# Fitting an antibody to an acidic site on a DUF2442 protein

A surface rich in carboxylates is costly to cover, because each buried charge gives up water and needs hydrogen bonds or a counter-charge in return. This site, on a DUF2442 domain-containing protein from unclassified Spirochaetota, also held aromatic side chains, so the binder, an antibody Fv, faced both polar and nonpolar chemistry. All structures and binding changes described here were computed, not measured.

Target sequence: MLKIKDIKWVNGYKIKVLFDGNNEKICDLSDFLEKGDFVELKDISLFKQFRNTGLSIEWPNELDLSSDTLFYIGN

Starting antibody: VH: EVQLQQSGPELVKPGASVKMSCKASGYTFTDYSMNWVKQSHGKSLEWIGRIIPKLGKAFYNQKFKGKATLTVDKSSRTAHMELRSLTSADSALYFCVRRFSPGTRALRYWGQGTTVTVSS VL: DILLTQSPAILSVSPGERVSFSCRASQSVVLNLHWYQQRTNGSPRLVIKYASTLESGIPSRFSGSGSGTDFTLSINSVESEDIADYYCQQSFISPYTFGGGTKLEIK

In silico complex, binder last:
Amino acid sequence: MLKIKDIKWVNGYKIKVLFDGNNEKICDLSDFLEKGDFVELKDISLFKQFRNTGLSIEWPNELDLSSDTLFYIGN
Amino acid sequence: EVQLQQSGPELVKPGASVKMSCKASGYTFTDYSMNWVKQSHGKSLEWIGRIIPKLGKAFYNQKFKGKATLTVDKSSRTAHMELRSLTSADSALYFCVRRFSPGTRALRYWGQGTTVTVSS
Amino acid sequence: DILLTQSPAILSVSPGERVSFSCRASQSVVLNLHWYQQRTNGSPRLVIKYASTLESGIPSRFSGSGSGTDFTLSINSVESEDIADYYCQQSFISPYTFGGGTKLEIK
Repeated sequence: MLKIKDIKWVNGYKIKVLFDGNNEKICDLSDFLEKGDFVELKDISLFKQFRNTGLSIEWPNELDLSSDTLFYIGN
Repeated sequence: EVQLQQSGPELVKPGASVKMSCKASGYTFTDYSMNWVKQSHGKSLEWIGRIIPKLGKAFYNQKFKGKATLTVDKSSRTAHMELRSLTSADSALYFCVRRFSPGTRALRYWGQGTTVTVSS
Repeated sequence: DILLTQSPAILSVSPGERVSFSCRASQSVVLNLHWYQQRTNGSPRLVIKYASTLESGIPSRFSGSGSGTDFTLSINSVESEDIADYYCQQSFISPYTFGGGTKLEIK
């Protein structure tokens, strides 16, 4: 799995992910907000409380997206 | 090191409720959700839901909303699952399961399972 | 819900043979696909996480591949201890569904 060096909030439901090897991608997570328990992240204050686990982005309710997922969906 | 010890088998009548337990050791209980998985007679596996001890909040597979209730007792490091309005379809082996690590959802640490048998 | 279809239902092979287990998802799970082994009377045991990462303590004869909708678990030389049921599971979108399983038998 790819290592994540840093994650920063951009605006709305967009994050900027810096991967190991200095690859950087913008991920728009808005499409996930209609899927499963990700609907909870429509609350923008909760969405912004993410943390970098090194191999994923994770929220306080243990929702997560793996580094490989972020790499595939990012631009 | 990480261990999940589940309560013993249950023989119950249709329409009753059952509450089973999962006692955790070898890690900080409040740092991880507890997942529950049903294994039916045909060996199929179904994720029931998870409970986050720190928040006391549970997330359920829609199929099990109204059937299963997940709770925790932080002081005894024990998770519980209650199944209500039991039918023969609820006869199964039920596991508690902890994920591998933060940010990785693979189900690494499994209890030994609790058998529930619903008899007429 | 994301449906996982495992095939075949039963694999029957001789010791030393290579075997492959198929898991197909009804929609992409990217790499969020895990494989479990369950021996008779045992609990499931994590074998492969995130499509291809071998879990610590699992023999190197096990490997995983695939992405998106099409995933494979392989054992390159089957041993008698590998007799078990094998399940795939996705962790992408809740509910986190399992495949129906494939039974490995040794002739």

Numbering runs sequentially along each chain, and antibody residues are labelled heavy or light. Each trial altered the best design so far, called the reference.

## Trial 1: heavy K54R/G103A

Heavy Lys54 in CDR-H2 had no steady partner, while the backbone of heavy Gly103 in CDR-H3 hydrogen-bonded to target Ser56 and Glu58. Taken together, the substitutions were predicted to make binding far weaker than in the reference. The variant could not be placed reliably on the target, and the two effects could not be separated.

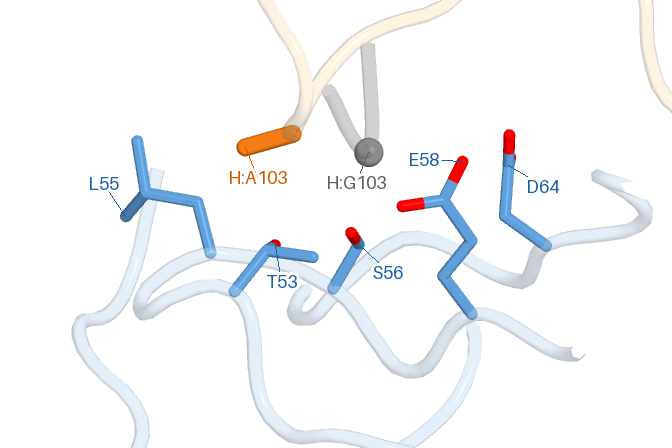
Heavy G103A near target Ser56, Glu58 and Asp64, with the old side chain gray, the new one orange and target residues blue. The close-ups each come from a single predicted structure, whose polar contacts are dashed; the discussion ignores those that don't recur across predictions.

## Trial 2: heavy T104S

Heavy Thr104 in CDR-H3 made no lasting target contact. The computed verdict on T104S was greatly reduced binding. Serine grazed target Asp64, heavy Arg50 gained a salt bridge to target Asp37, and light Asn32 lost its hydrogen bond to target Ser66. Threonine's branched side chain may have helped shape the loop.

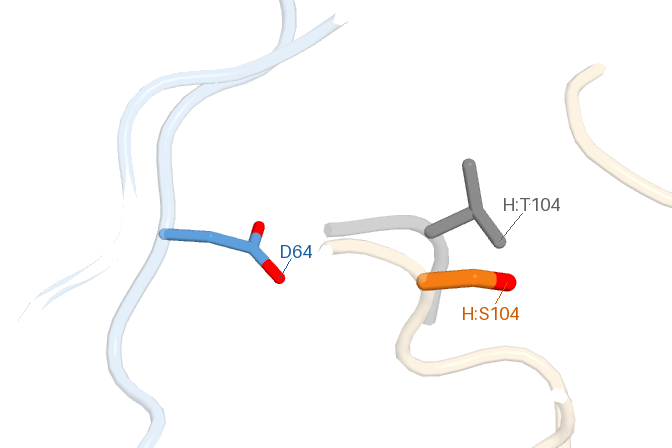
Heavy T104S beside target Asp64.

## Trial 3: heavy L55F

Heavy Leu55 in CDR-H2 brushed target Pro60 and Asn61. Built from the reference, the L55F variant was modelled as much the weaker binder. Its ring rested on target Pro60, while heavy Arg50 and light Asn32 changed contacts as in trial 2. The added bulk may have shifted the antibody's seating.

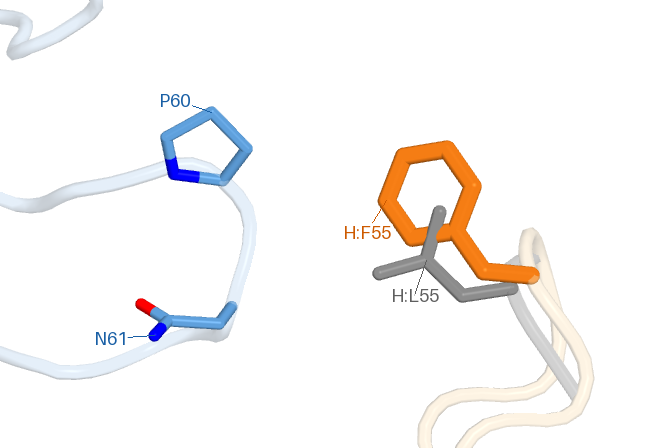
Heavy L55F beside target Pro60 and Asn61.

## Trial 4: heavy D31S

Heavy Asp31 in CDR-H1 only just reached target Glu62. When D31S was introduced, predicted binding improved, and the variant became the reference. Serine touched that glutamate just as lightly, so the gain plausibly came from removing a negative charge near an acidic surface.

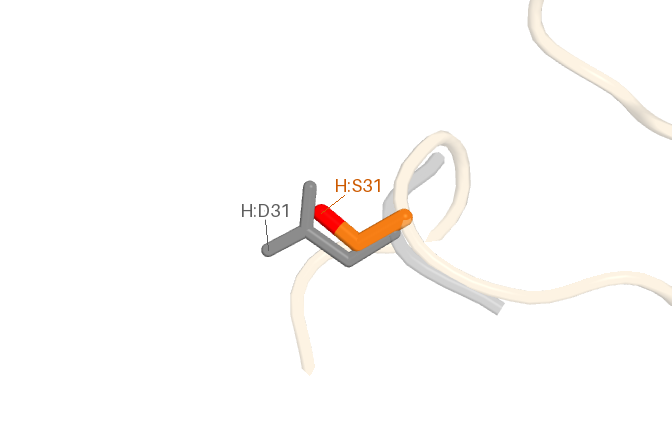
Heavy D31S, with no target residue close enough to be drawn.

## Trial 5: heavy G103A

Heavy Gly103, with its backbone bonds to target Ser56 and Glu58, was now replaced singly. Taken alone, the G103A variant was expected to bind far less tightly than the reference. No dependable bound structure emerged. Glycine permits close approaches and unusual backbone angles, and even a methyl group may have prevented these.

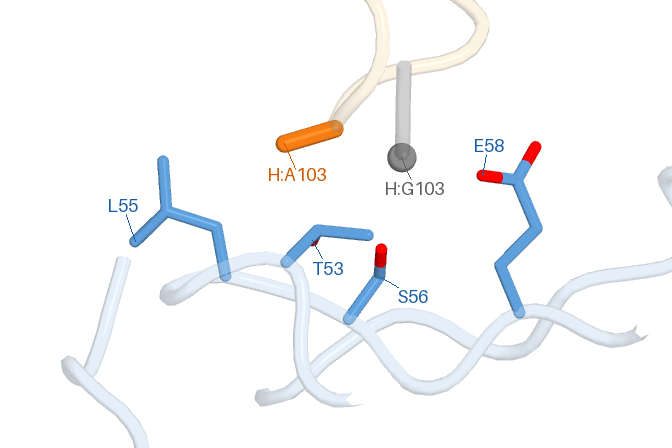
Heavy G103A near target Thr53, Leu55, Ser56 and Glu58.

## Trial 6: heavy R105N

Heavy Arg105 in CDR-H3 formed a salt bridge with target Asp64 and hydrogen-bonded to the backbone of target Glu62. The predicted verdict on R105N was sharply reduced binding. Asparagine hydrogen-bonded only to target Asp64, although heavy Ile52 gained contact with target Glu62. A shorter, neutral side chain probably could not do both of arginine's jobs.

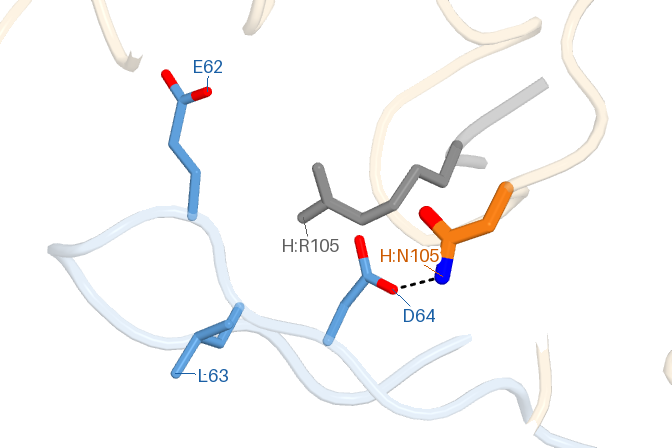
Heavy R105N beside target Glu62, Leu63 and Asp64.

## Trial 7: heavy P102S/G103S and light N32V

In CDR-H3, heavy Pro102 skimmed target Arg51, Thr53 and Glu58, next to the backbone bonds of heavy Gly103. Light Asn32 in CDR-L1 hydrogen-bonded to target Thr69. The resulting variant was computed to be a far weaker binder. Its placement was uncertain. Losing the glycine may have sufficed, given trial 5.

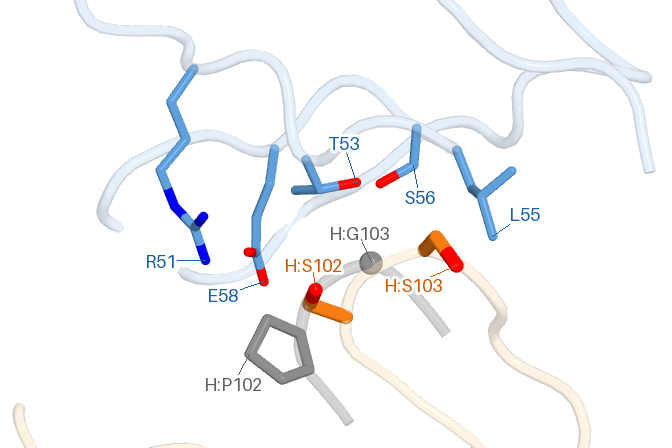
Heavy P102S/G103S near target Arg51, Thr53, Ser56 and Glu58.

## Trial 8: light Y96T

Light Tyr96 in CDR-L3 made marginal contact with target Leu63. When Y96T entered the reference, modelled binding weakened greatly. No reliable complex was obtained, and so faint a contact did not explain the loss. This position often lies between the heavy and light domains, so the ring may have supported neighbouring loops.

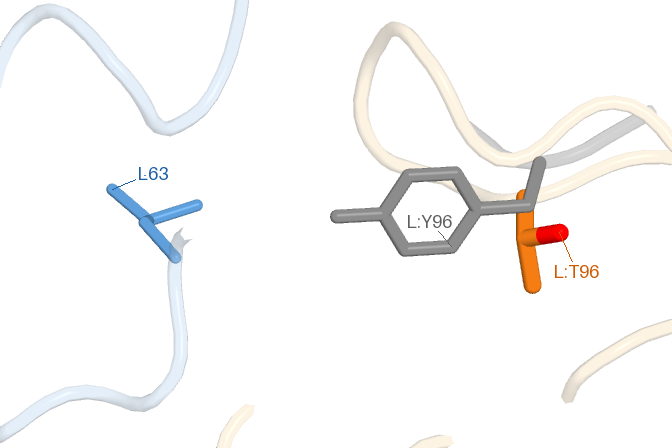
Light Y96T beside target Leu63.

## Trial 9: heavy S33H and light N32G/Y50F

Heavy Ser33 in CDR-H1 hydrogen-bonded to target Glu62 through both backbone and hydroxyl. Light Asn32 bonded to target Thr69, and light Tyr50 in CDR-L2 lay against target Met1. Taken as a whole, the variant was predicted to bind far less tightly. Its contacts could not be assigned. Lost hydrogen bonds were a possible cause, but no substitution was isolated.

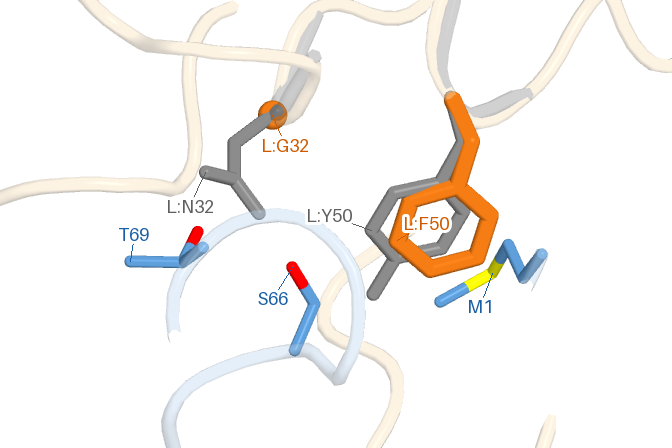
Light N32G/Y50F, laid onto the earlier design's pose, near target Met1, Ser66 and Thr69.

## Trial 10: light L31Y

Light Leu31 in CDR-L1 rested against target Asp68. The computed verdict on L31Y was much poorer binding. Tyrosine met the same residue, so the contacts left the loss unexplained. A large ring may have fitted badly beside the carboxylate.

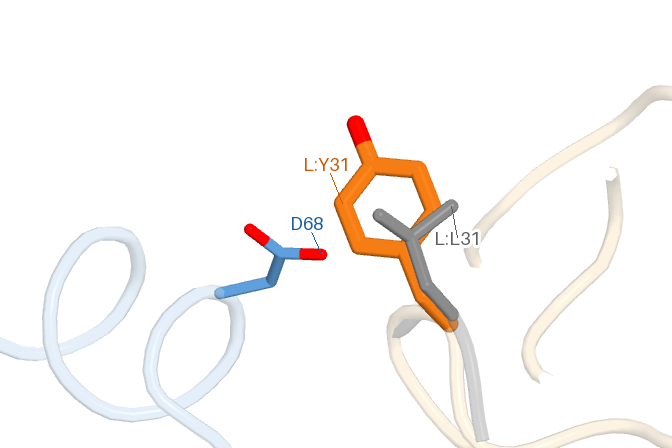
Light L31Y beside target Asp68.

## Trial 11: heavy S33R

Heavy Ser33 held target Glu62 through two hydrogen bonds. The S33R variant, built from the reference, was predicted to be by far the weaker binder. It found no convincing position on the target. Although its charge complemented glutamate, arginine was probably too large for serine's place, as histidine may have been.

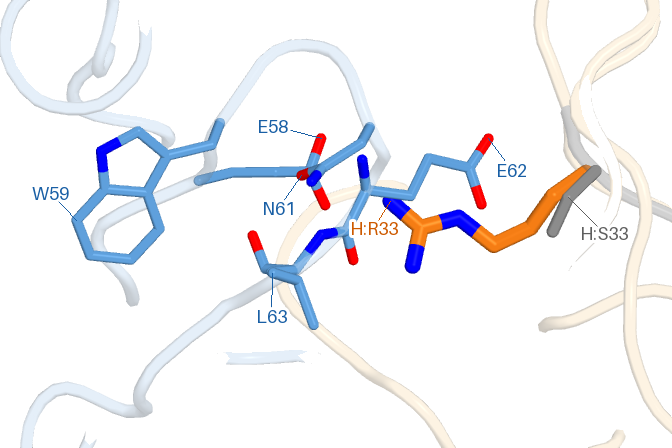
Heavy S33R, laid onto the earlier design's pose, near target Glu58, Asn61 and Glu62.

## Trial 12: heavy P102Y and light N32Q

Heavy Pro102 lightly touched target Arg51, Thr53 and Glu58, and light Asn32 bonded to target Thr69. When both substitutions were introduced, predicted binding fell steeply. Glutamine kept the bond and tyrosine reached target Leu55. Despite gains elsewhere, heavy Phe59, Arg99 and Gly103 lost contacts with target Asn61, Asp64 and Glu58, respectively, suggesting an unfavorable rearrangement.

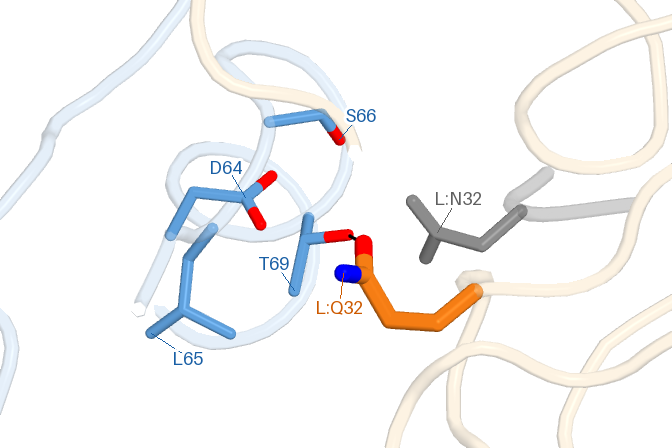
Light N32Q near target Asp64, Leu65, Ser66 and Thr69.

## Trial 13: heavy F59W and light F92I

Heavy Phe59 in CDR-H2 lay across target Asp37, Glu40 and Asn61, while light Phe92 in CDR-L3 met target Phe32 and Thr69. With both replaced, the variant was expected to bind about as tightly as the reference, and it was not kept. Tryptophan added a hydrogen bond to target Glu40, isoleucine retained only target Phe32, and heavy Gly103 lost its bond to target Glu58. Gains and losses may have cancelled.

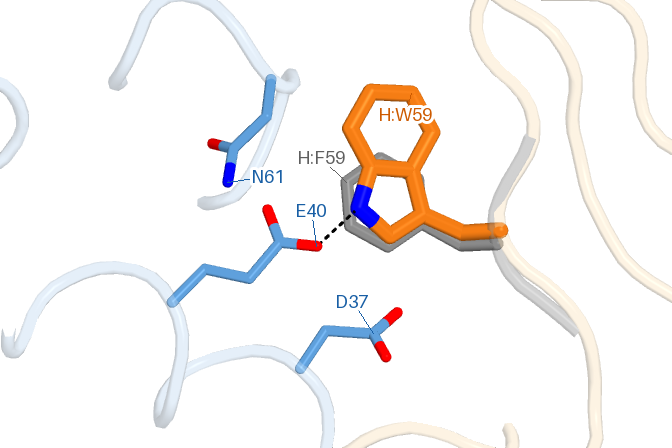
Heavy F59W beside target Asp37, Glu40 and Asn61.

## Trial 14: heavy Y32H/K54R/S101R

Heavy Tyr32 in CDR-H1 grazed target Glu62, while heavy Lys54 and heavy Ser101, in CDR-H2 and CDR-H3, lacked steady partners. The predicted verdict was improved binding, making this the reference. Histidine's contact stayed faint, neither arginine engaged steadily, and heavy Arg99 lost a salt bridge to target Asp64. The contacts did not explain the gain, though extra positive charge may have attracted the target from a distance.

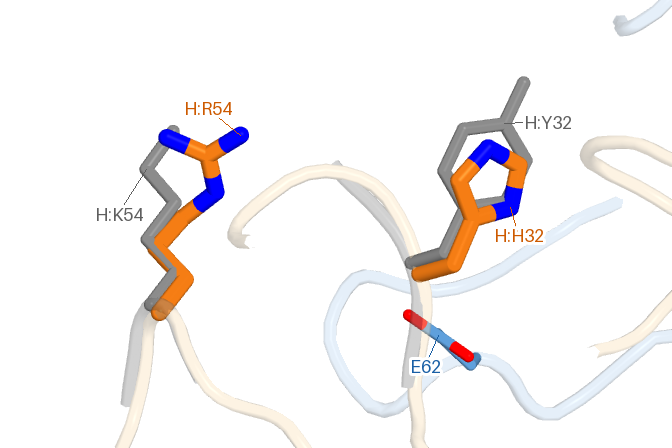
Heavy Y32H/K54R, shown with target Glu62.

## Trial 15: light L31K/F92L

Light Leu31 sat against target Asp68, and light Phe92 against target Phe32 and Thr69. The variant was modelled as the stronger binder and replaced the reference. Leucine retained target Phe32, while lysine merely brushed target Asp68 without a salt bridge. Charge attraction was again plausible, but either substitution could have been responsible.

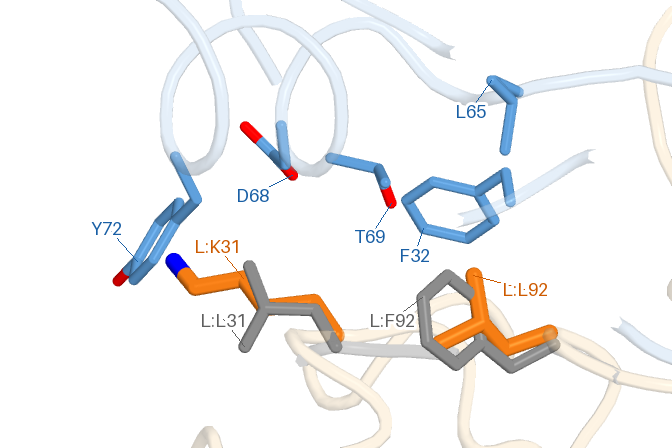
Light L31K/F92L near target Phe32, Asp68, Thr69 and Tyr72.

## Trial 16: heavy P102G/R105S

Heavy Pro102 skimmed target Arg51 and Glu58, while heavy Arg105 held target Glu62 and Asp64. When P102G/R105S was introduced, computed binding weakened severely. Glycine grazed target Thr53 and Ser56, serine scarcely reached target Asp64, and heavy Gly103 lost its bond to target Glu58. Removing arginine probably hurt, as in trial 6, and a looser loop may have added to the cost.

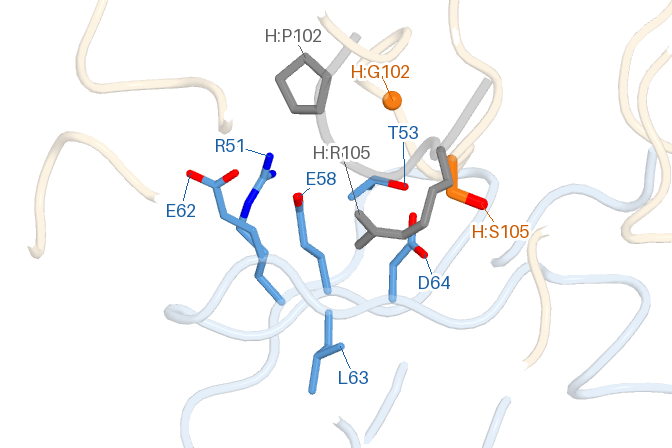
Heavy P102G/R105S near target Arg51, Glu58, Glu62 and Asp64.

## Trial 17: heavy H32Y and light K31I/N32D

Heavy His32 and light Lys31 faintly touched target Glu62 and Asp68, respectively, and light Asn32 bonded to target Thr69. Taken together, the substitutions were predicted to give looser binding than the reference. Isoleucine nestled against target Asp68, Thr69 and Tyr72, and aspartate kept the hydrogen bond. Salt bridges formed elsewhere, but heavy Gly103 and heavy Arg54 lost their hydrogen bonds to the target. Those losses and the more negative charge may have outweighed the added contacts.

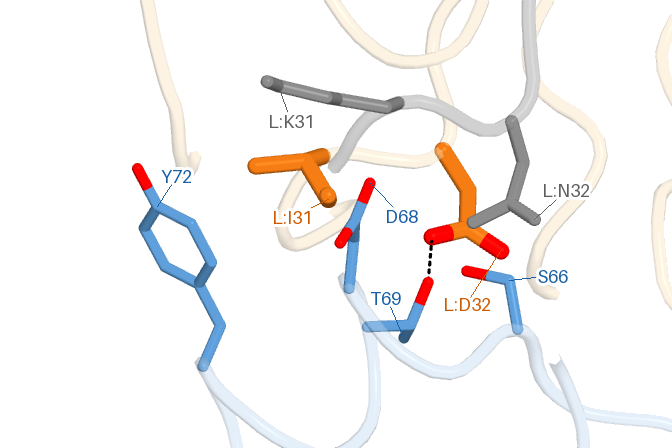
Light K31I/N32D near target Ser66, Asp68, Thr69 and Tyr72.

## The final design: heavy D31S/Y32H/K54R/S101R and light L31K/F92L

The best design came from trial 15 and carried forward the substitutions of trials 4 and 14. It was predicted to bind far better than the start, with a confidently modelled interface in which heavy Arg54 hydrogen-bonded to the backbone of target Pro60.

Final antibody: VH: EVQLQQSGPELVKPGASVKMSCKASGYTFTSHSMNWVKQSHGKSLEWIGRIIPRLGKAFYNQKFKGKATLTVDKSSRTAHMELRSLTSADSALYFCVRRFRPGTRALRYWGQGTTVTVSS VL: DILLTQSPAILSVSPGERVSFSCRASQSVVKNLHWYQQRTNGSPRLVIKYASTLESGIPSRFSGSGSGTDFTLSINSVESEDIADYYCQQSLISPYTFGGGTKLEIK

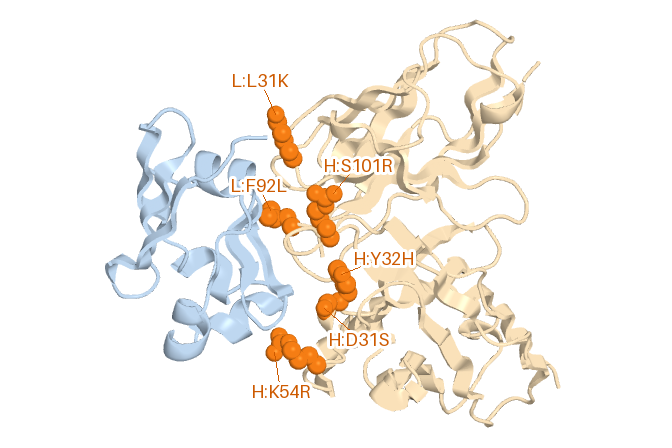
The whole final complex, with the target pale blue, the antibody pale orange and side chains that differ from the start as orange spheres.

## What this target wants from a binder

The predictions favored preserving a polar core: small heavy Ser33 at target Glu62, heavy Gly103 at target Ser56 and Glu58, heavy Arg99 between target Glu58 and Glu62, and heavy Arg105 at target Asp64. Around it, heavy Lys57 paired with target Glu40, and light Asn32 and Ser94 hydrogen-bonded to target Thr69 and Asp37. An aromatic residue at heavy 59 supplied packing, as did hydrophobic residues at light 92 and 93 around target Phe32.

They also favored less negative or more positive charge at the rim, though only heavy D31S was tested alone. They disfavored enlarging heavy Ser33, Leu55 or Gly103, shortening heavy Thr104 or Arg105, placing tyrosine at light 31, and removing the ring of light Tyr96. Extra contacts alone did not ensure better predicted binding, and residues with few contacts were not always free to change.